The target, a nucleotidyltransferase domain-containing protein from Methanospirillum: MKGGFHIFSVEILVISMISREQMVRTDPVVEDAISRYISRVREIFGESICQVLLFGSYARGEAGPESDIDLLVITTDPGWDTEYRLITMGYQIFSETGVMLSVKVRTTGEFDRAGNVSFLRNVKQEGVLVG

The starting binder, a nanobody (VHH): EVQLVESGGGVVQPGGSLRLSCVASRIIYRLDFVAWYRQTPGNQRDWLATIFDDDKTRYADSVKGRFTVSRDNAKNTVYLQMNSLRPEDTALYYCRDLVYDYWGQGTLVTVSS

Computed backbone of the complex, before any changes:
Amino acid sequence: MKGGFHIFSVEILVISMISREQMVRTDPVVEDAISRYISRVREIFGESICQVLLFGSYARGEAGPESDIDLLVITTDPGWDTEYRLITMGYQIFSETGVMLSVKVRTTGEFDRAGNVSFLRNVKQEGVLVG
Amino acid sequence: EVQLVESGGGVVQPGGSLRLSCVASRIIYRLDFVAWYRQTPGNQRDWLATIFDDDKTRYADSVKGRFTVSRDNAKNTVYLQMNSLRPEDTALYYCRDLVYDYWGQGTLVTVSS
């Protein structure tokens, strides 16, 4: 069920959230790190990567200079090998850029069922689609 | 399931050196992405250094030039070499596996005359 959202609607929500919060707090080094991460994971895993969402203090505009960049990767692949690679690729970007990408991984099924889990509910409300 | 064990803490005089070790409890567990932190009473844990799977390293400004992190894959051990120690380096030191988010129980370093 990839792309179960209407693409136009998702883009409008993401752009609105980005323009109000991200334009004031965007750090070019952080944007570069996120962009590198997204490019690499999509190159390796292709369509199995459904969404990459920014969440946590950076998405809320509350990040300090020592804050991690929290990313949630939604994938169709439930395997630990894929989860391990997605997480470690975040730390490889940390090695290259100095930006600590703290990656969490959920399947599409886990994310769809997450209405009752406060963490994922918060991501659905405040998360910013970055890829 | 996997535990990290720090060792090598102790009491040293200012200007002294210590080498901390971090080992995993299971032989087949690889220490590919390991960070060192320290904590003083009443404060949050401060990041100090990270060693990556390719042996590259990064350091916090407060310890750069004095602390060195390294890995010995044959012994499945990550080290923190601490030189030119100062009283403000007194803390409980932890290693952390960044992938599984496991922490050790810490080893105490005291720098005093």
């Amino acid at each position: 069920m990839k792309g179960g959202f209407h693409i136009f609607s998702v883009e409008i929500l993401v752009i609105s959230m980005i323009s109000r919060e991200q334009m004031v707090r965007t750090d070019p080094v952080v944007e570069d790190a996120i962009s590198r991460y997204i490019s690499r994971v999509r190159e390796i895993f292709g369509e199995s990567i459904c969404q990459v969402l920014l969440f946590g203090s950076y998405a809320r505009g509350e990040a300090g200079p020592e804050s991690d960049i929290d990313l949630l990767v939604i994938t169709t692949d439930p395997g630990w090998d894929t989860e391990y690679r997605l997480i470690t690729m975040g730390y490889q970007i940390f090695s290259e850029t100095g930006v600590m990408l703290s990656v969490k991984v959920r399947t599409t099924g886990e994310f769809d069922r997450a209405g009752n889990v406060s963490f994922l509910r918060n991501v659905k409300q405040e998360g910013v689609l970055v890829g | 399931e996997v535990q990290l064990v720090e060792s090598g803490g102790g009491v040293v005089q200012p200007g002294g050196s210590l080498r901390l070790s971090c080992v995993a409890s299971r032989i087949i567990y690889r220490l590919d992405f390991v960070a060192w932190y320290r904590q003083t009473p009443g404060n949050q844990r401060d990041w100090l250094a990270t060693i990556f799977d390719d042996d590259k390293t990064r350091y916090a400004d407060s310890v750069k030039g004095r602390f060195t992190v390294s890995r010995d894959n044959a012994k499945n051990t990550v080290y923190l070499q601490m030189n030119s120690l100062r009283p403000e380096d007194t803390a409980l030191y932890y290693c952390r596996d960044l992938v599984y988010d496991y922490w050790g129980q810490g080893t105490l370093v005291t720098v005093s005359s």

The site is mostly helical, running from target W80 and Y84 past T88 and Y91 to F94 and S95, with G98 and M100 in the loop beyond. The nanobody starts with CDR3 against W80, Y84 and Y91, CDR1 against Y84, T88 and Y91, and CDR2 and framework residue W47 gathered around F94. Residues are numbered sequentially along each chain, not by an antibody scheme.

All structures and outcomes here come from computation, and no affinity has been measured. Each design makes substitutions in the nanobody and is compared with the baseline, the best design up to that point.

## Design 1: F33I/Y100F

What happens when F33I/Y100F changes aromatic residues in both CDR1 and CDR3? The design is predicted to bind far worse. In the baseline, F33 lies against target T88 and Y91, and Y100 against target W80. Isoleucine replaces a flat ring with a branched chain, and phenylalanine drops a hydroxyl. The variant cannot be placed reliably on the target, and the pairing hides which change matters.

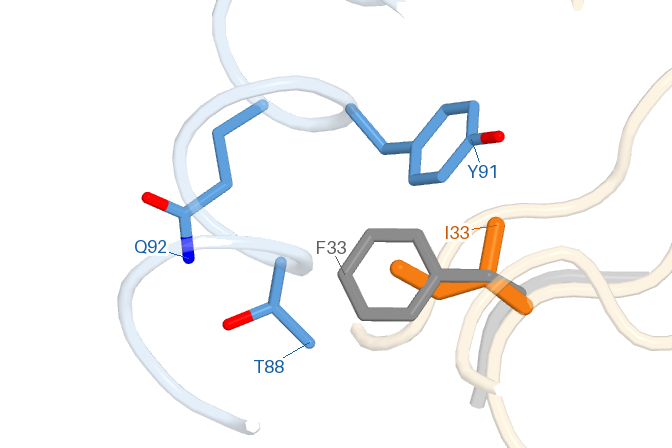
F33I near target T88, Y91 and Q92, with the old side chain gray, the new one orange and target residues blue. Here and below, any dashes link polar atoms that lie close in one sampled model; a bond that most other predictions lack is treated as absent in the text.

## Design 2: D32K/F33I

How does CDR1 respond to D32K/F33I? Predicted binding is again much worse, with no dependable pose. D32 hydrogen-bonds to target Y84 in the baseline, and lysine is both longer and opposite in charge. Both designs so far remove the ring at position 33, which casts suspicion on F33I without isolating it.

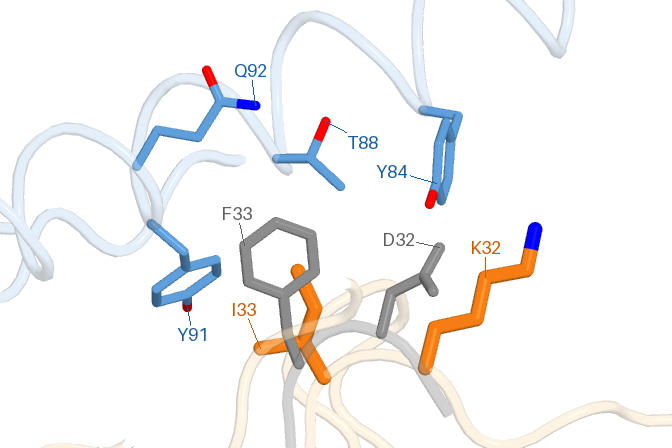
D32K and F33I with target Y84, T88, Y91 and Q92.

## Design 3: L98R

Can CDR3 take a positive charge through L98R? This design is predicted to bind worse. L98 rests its side chain on target Y91 and hydrogen-bonds to it through the backbone. Arginine could in principle keep a backbone bond, but its pose is uncertain. A plausible reading is that a charged group is poorly suited to this largely nonpolar spot.

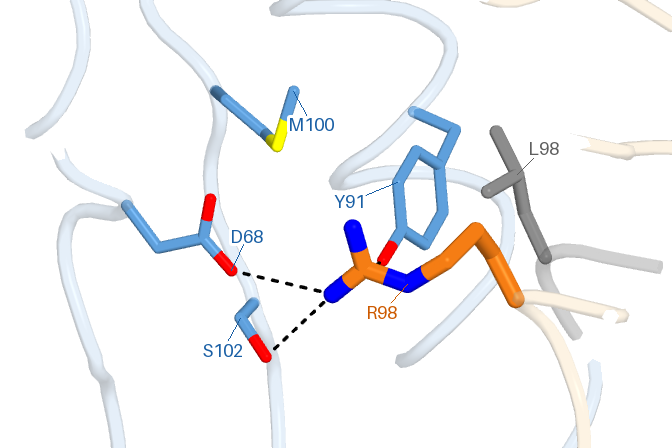
L98R with target D68, Y91, M100 and S102.

## Design 4: F33Y

What does the hydroxyl added by F33Y do in CDR1? The nanobody is predicted to bind better, and F33Y enters the baseline. Tyrosine lies against target T88 and Y91 just as phenylalanine does, so the contacts do not explain the gain. It may suit the position by keeping the flat ring while offering a polar tip to its surroundings.

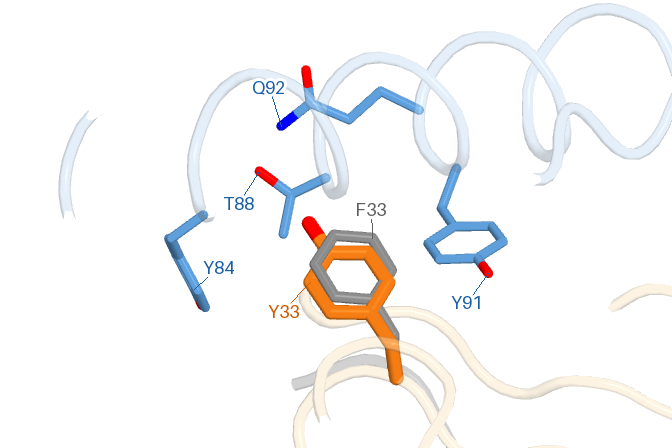
F33Y with target Y84, T88, Y91 and Q92.

## Design 5: T50M/L98I

How do the nonpolar replacements T50M/L98I fare? The prediction is for far worse binding. In the baseline, T50 of CDR2 touches target F94, while L98 now meets target M100 as well as Y91. Methionine lengthens the first side chain, and isoleucine moves the branch of the second next to the backbone. Either could spoil a close fit, but no trustworthy pose emerges to tell them apart.

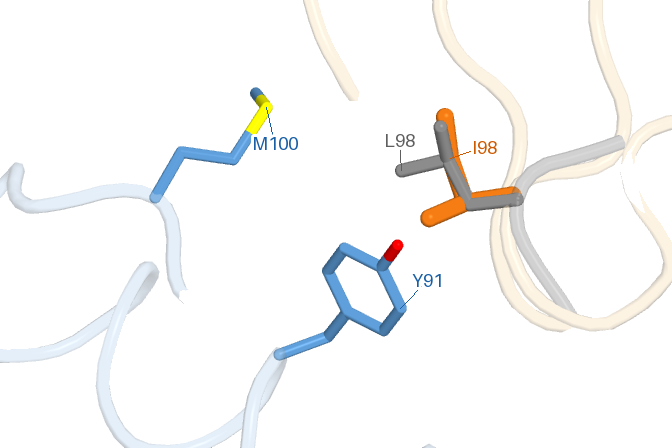
L98I with target Y91 and M100.

## Design 6: Y100F

What does Y100F do on its own in CDR3? It is predicted to bind worse. Tyrosine sits against target W80, and phenylalanine keeps that contact while also reaching Y84. The contacts leave the decline unexplained, and they show that touching more of the target need not improve a design.

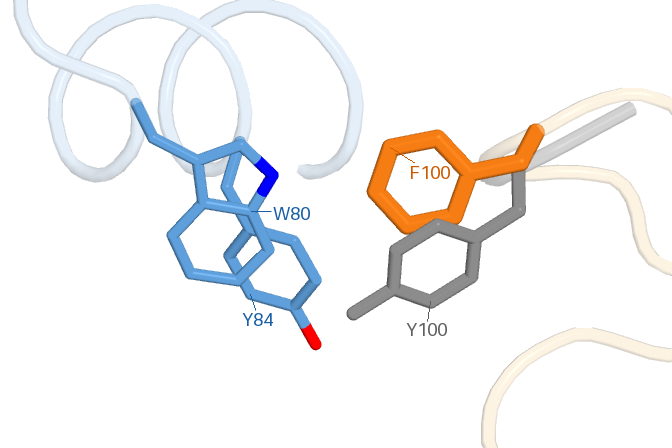
Y100F with target W80 and Y84.

## Design 7: F52H/R58Y

What follows from changing CDR2 with F52H/R58Y? Binding is predicted to be far worse, and the nanobody has no convincing placement. Baseline F52 covers target Y91, F94 and S95. R58 lies along target F94 and G98 and hydrogen-bonds to the backbone of F94, S95 and E96. Histidine is a smaller, more polar ring, and tyrosine lacks arginine's spread of hydrogen-bond donors, so both changes could contribute.

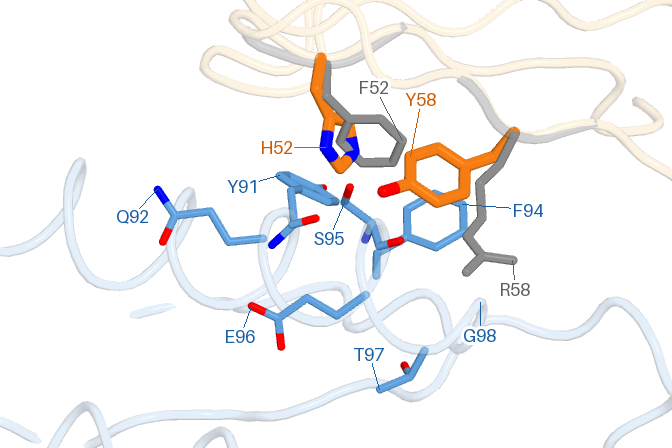
F52H and R58Y laid onto the baseline pose, with target Y91, Q92 and F94 through G98.

## Design 8: D32W

What happens when D32W puts a large ring in CDR1? The result is predicted to bind much worse. In the current baseline D32 only grazes target Y84, and the tryptophan variant has no reliable pose. A light contact does not guarantee spare room: the bulk may crowd the interface or disturb the loop.

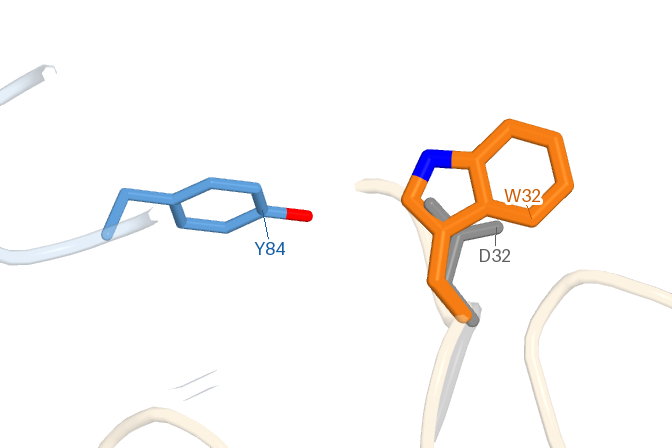
D32W with target Y84.

## Design 9: F52N

How does the small amide of F52N compare with a ring in CDR2? It is predicted to bind far worse. Phenylalanine spans target Y91, F94 and S95, whereas asparagine leaves the binding arrangement unresolved. Since this substitution stands alone, it suggests that a broad nonpolar surface at position 52 helps seat the nanobody against the target's aromatic rings.

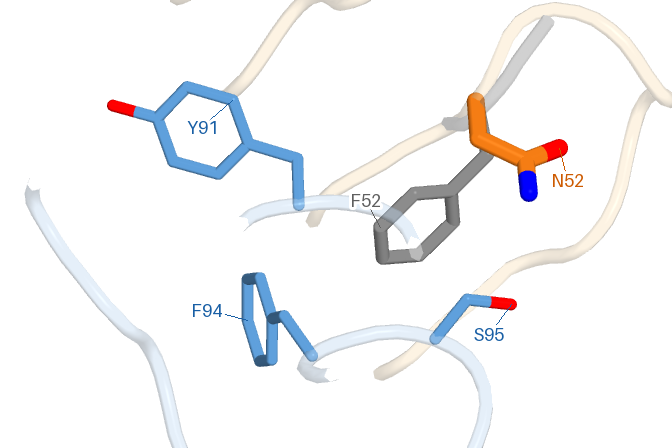
F52N laid onto the baseline pose, with target Y91, F94 and S95.

## Design 10: K56R/Y100L

What is the effect of K56R/Y100L, in CDR2 and CDR3? Much worse binding is predicted. Baseline K56 only brushes target S95, and arginine keeps its charge. Leucine replaces the ring that rests on target W80 with a smaller nonpolar group. Without a dependable pose or either substitution alone, the cause remains open.

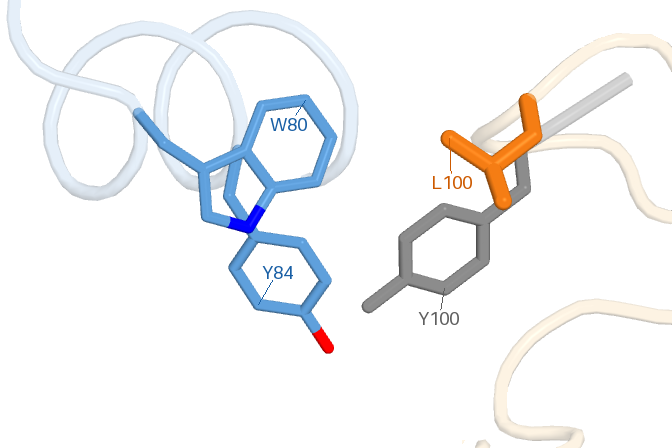
Y100L with target W80 and Y84.

## Design 11: L98M/Y100S

How does CDR3 respond to L98M/Y100S? This design is predicted to bind far better, and both substitutions join F33Y in the baseline. M98 keeps leucine's backbone hydrogen bond to target Y91 and its packing with Y91 and M100, and it also reaches target F94. Framework W47 gains contact with target M100, while the nanobody's S100 makes no consistent contact with the target.

Flexible, unbranched methionine may fit this nonpolar patch more closely, and serine may relieve a constraint on the loop. Neither can be credited alone, but a ring at nanobody position 100 is evidently dispensable in this combination.

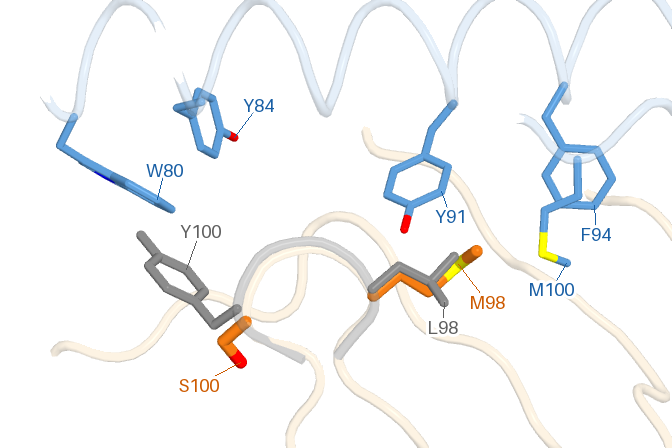
L98M and Y100S with target W80, Y84, Y91, F94 and M100.

## Design 12: R58F

What happens when R58F trades a charge for a ring in CDR2? Predicted binding becomes far worse. Phenylalanine still touches target F94 and S95, but the hydrogen bonds to the backbone of F94, S95 and E96 disappear, as does the contact with G98. The nanobody also moves, taking W47 away from target F94 and M100, and T50 away from F94. Arginine thus seems to anchor the end of the target helix, where backbone carbonyls are typically free to accept hydrogen bonds.

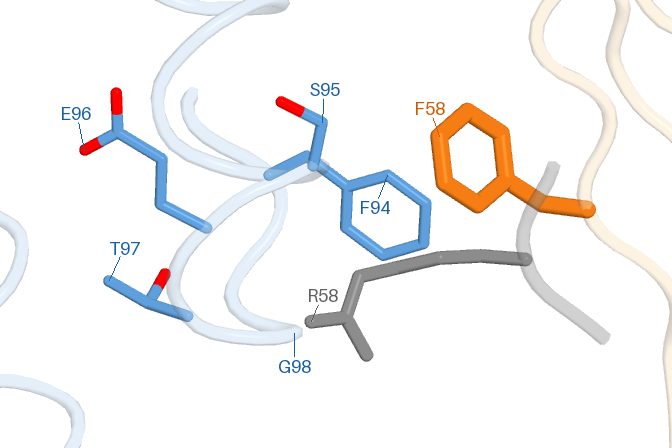
R58F with target F94, S95, E96, T97 and G98.

## Design 13: R96H/V99L

How does the nanobody fare with R96H/V99L in CDR3? It is predicted to bind much worse, with no well-defined pose. In the baseline, its R96 lightly touches target Y91 and M100, and V99 nestles against target W80 and Y84. Histidine is shorter and mostly uncharged, while leucine needs more room than valine. Either might reshape the loop, and their effects cannot be separated.

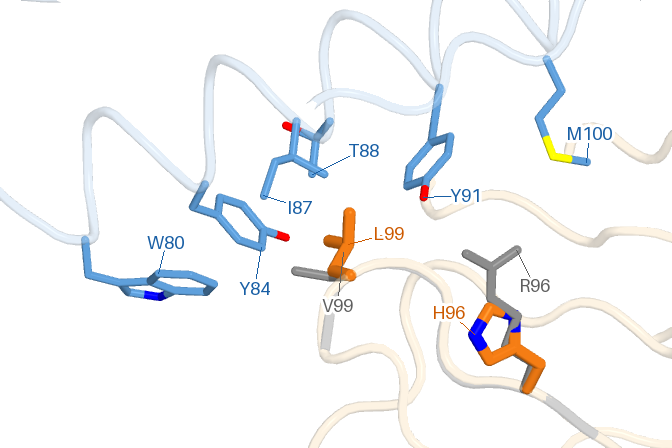
R96H and V99L laid onto the baseline pose, with target W80, Y84, I87, T88, Y91 and M100.

## Design 14: T50V

What does T50V, a swap of hydroxyl for methyl in CDR2, bring? The design is predicted to bind far worse. Valine has nearly the shape of threonine and still touches target F94, so the contacts offer no explanation. The hydroxyl may support the nanobody's own local structure, though that is conjecture.

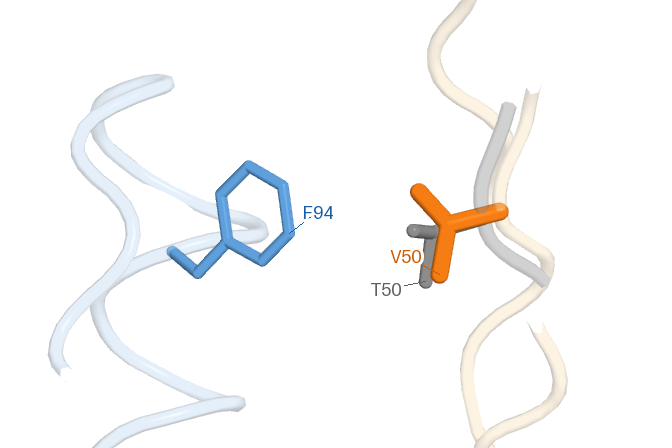
T50V with target F94.

## Design 15: D32N

What comes of removing a CDR1 charge with D32N? Predicted binding is about the same, and the baseline keeps D32. Asparagine hydrogen-bonds to target Y84, which aspartate only skims, yet the bond brings no clear benefit. Set beside D32W, this suggests that a small polar side chain matters more here than a negative charge.

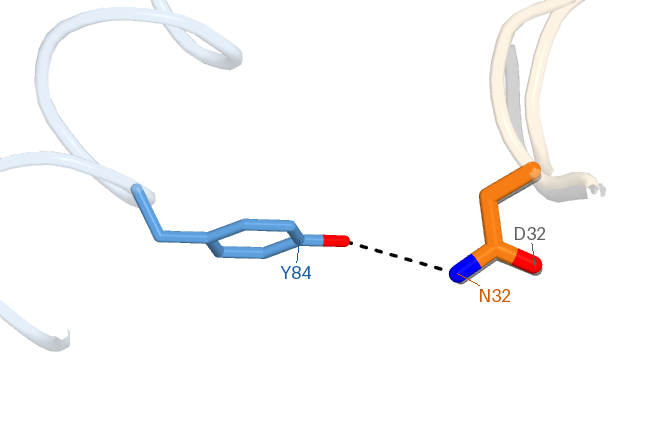
D32N with target Y84.

## Design 16: Y33V/F52Y

How does Y33V/F52Y, across CDR1 and CDR2, turn out? The pair is predicted to bind far worse and cannot be positioned with confidence. Valine removes the ring lying on target T88 and Y91, and tyrosine adds a hydroxyl to the ring covering target Y91, F94 and S95. Lost packing at position 33 would fit the earlier designs, but F52Y may contribute too.

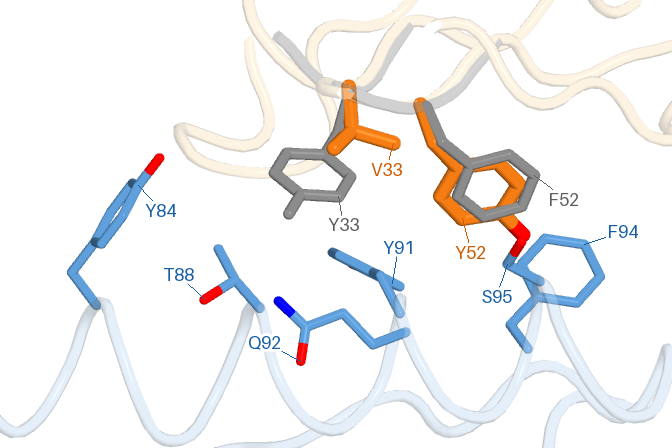
Y33V and F52Y laid onto the baseline pose, with target Y84, T88, Y91, Q92, F94 and S95.

## Design 17: Y33E/T50K

What happens when Y33E/T50K brings charges into CDR1 and CDR2? Binding is expected to be far worse, and no reliable pose is found. Baseline Y33 meets target T88 and Y91, and T50 meets target F94. These partners are all uncharged, so burying glutamate or lysine against them is probably costly, although the share of each is unknown.

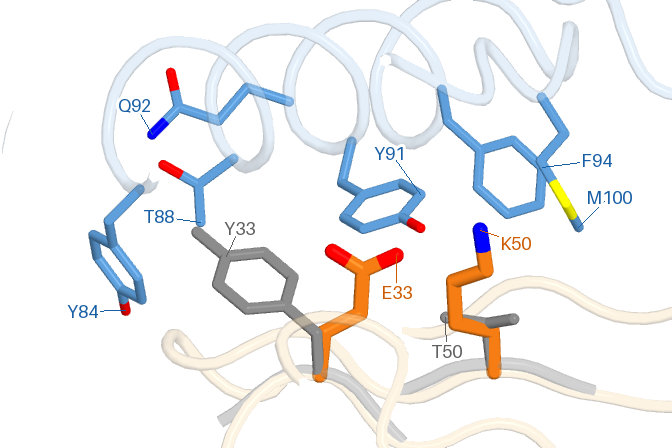
Y33E and T50K laid onto the baseline pose, with target Y84, T88, Y91, Q92, F94 and M100.

## What this target wants

The best design overall is design 11, which carries F33Y/L98M/Y100S. It is predicted to bind far better than the starting nanobody, with moderate confidence in the modelled interface.

Its sequence is: EVQLVESGGGVVQPGGSLRLSCVASRIIYRLDYVAWYRQTPGNQRDWLATIFDDDKTRYADSVKGRFTVSRDNAKNTVYLQMNSLRPEDTALYYCRDMVSDYWGQGTLVTVSS

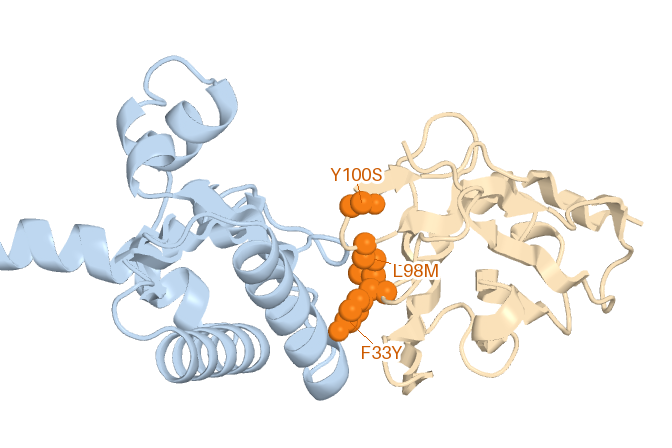
The final complex, with the target pale blue, the nanobody pale orange and the side chains that differ from the start as orange spheres.

The predictions favor close packing around target Y91, F94 and M100. On the nanobody, that means an aromatic ring at position 33, preferably tyrosine, phenylalanine at 52, and threonine at 50. At 98 they favor flexible, nonpolar methionine, with its backbone bonded to target Y91, though it is tested only together with serine at 100. Arginine at 58 appears to secure the pose through hydrogen bonds to the target backbone at the helix end.

Nanobody W47 adds packing on target F94 and M100, and V99 covers target W80 and Y84, but neither is varied alone. Position 32 accepts small, polar aspartate or asparagine. Framework D46 sits near the like-charged target E66, a possible repulsion that no design tests.

The predictions argue against bulk at nanobody position 32, a positive charge at 98, a small polar residue at 52, and a ring in place of R58. Every design that removes the ring at 33 is also predicted to bind far worse, though always with a second substitution present. Even changes that look conservative, such as T50V and Y100F, can keep their contacts and still lower predicted binding.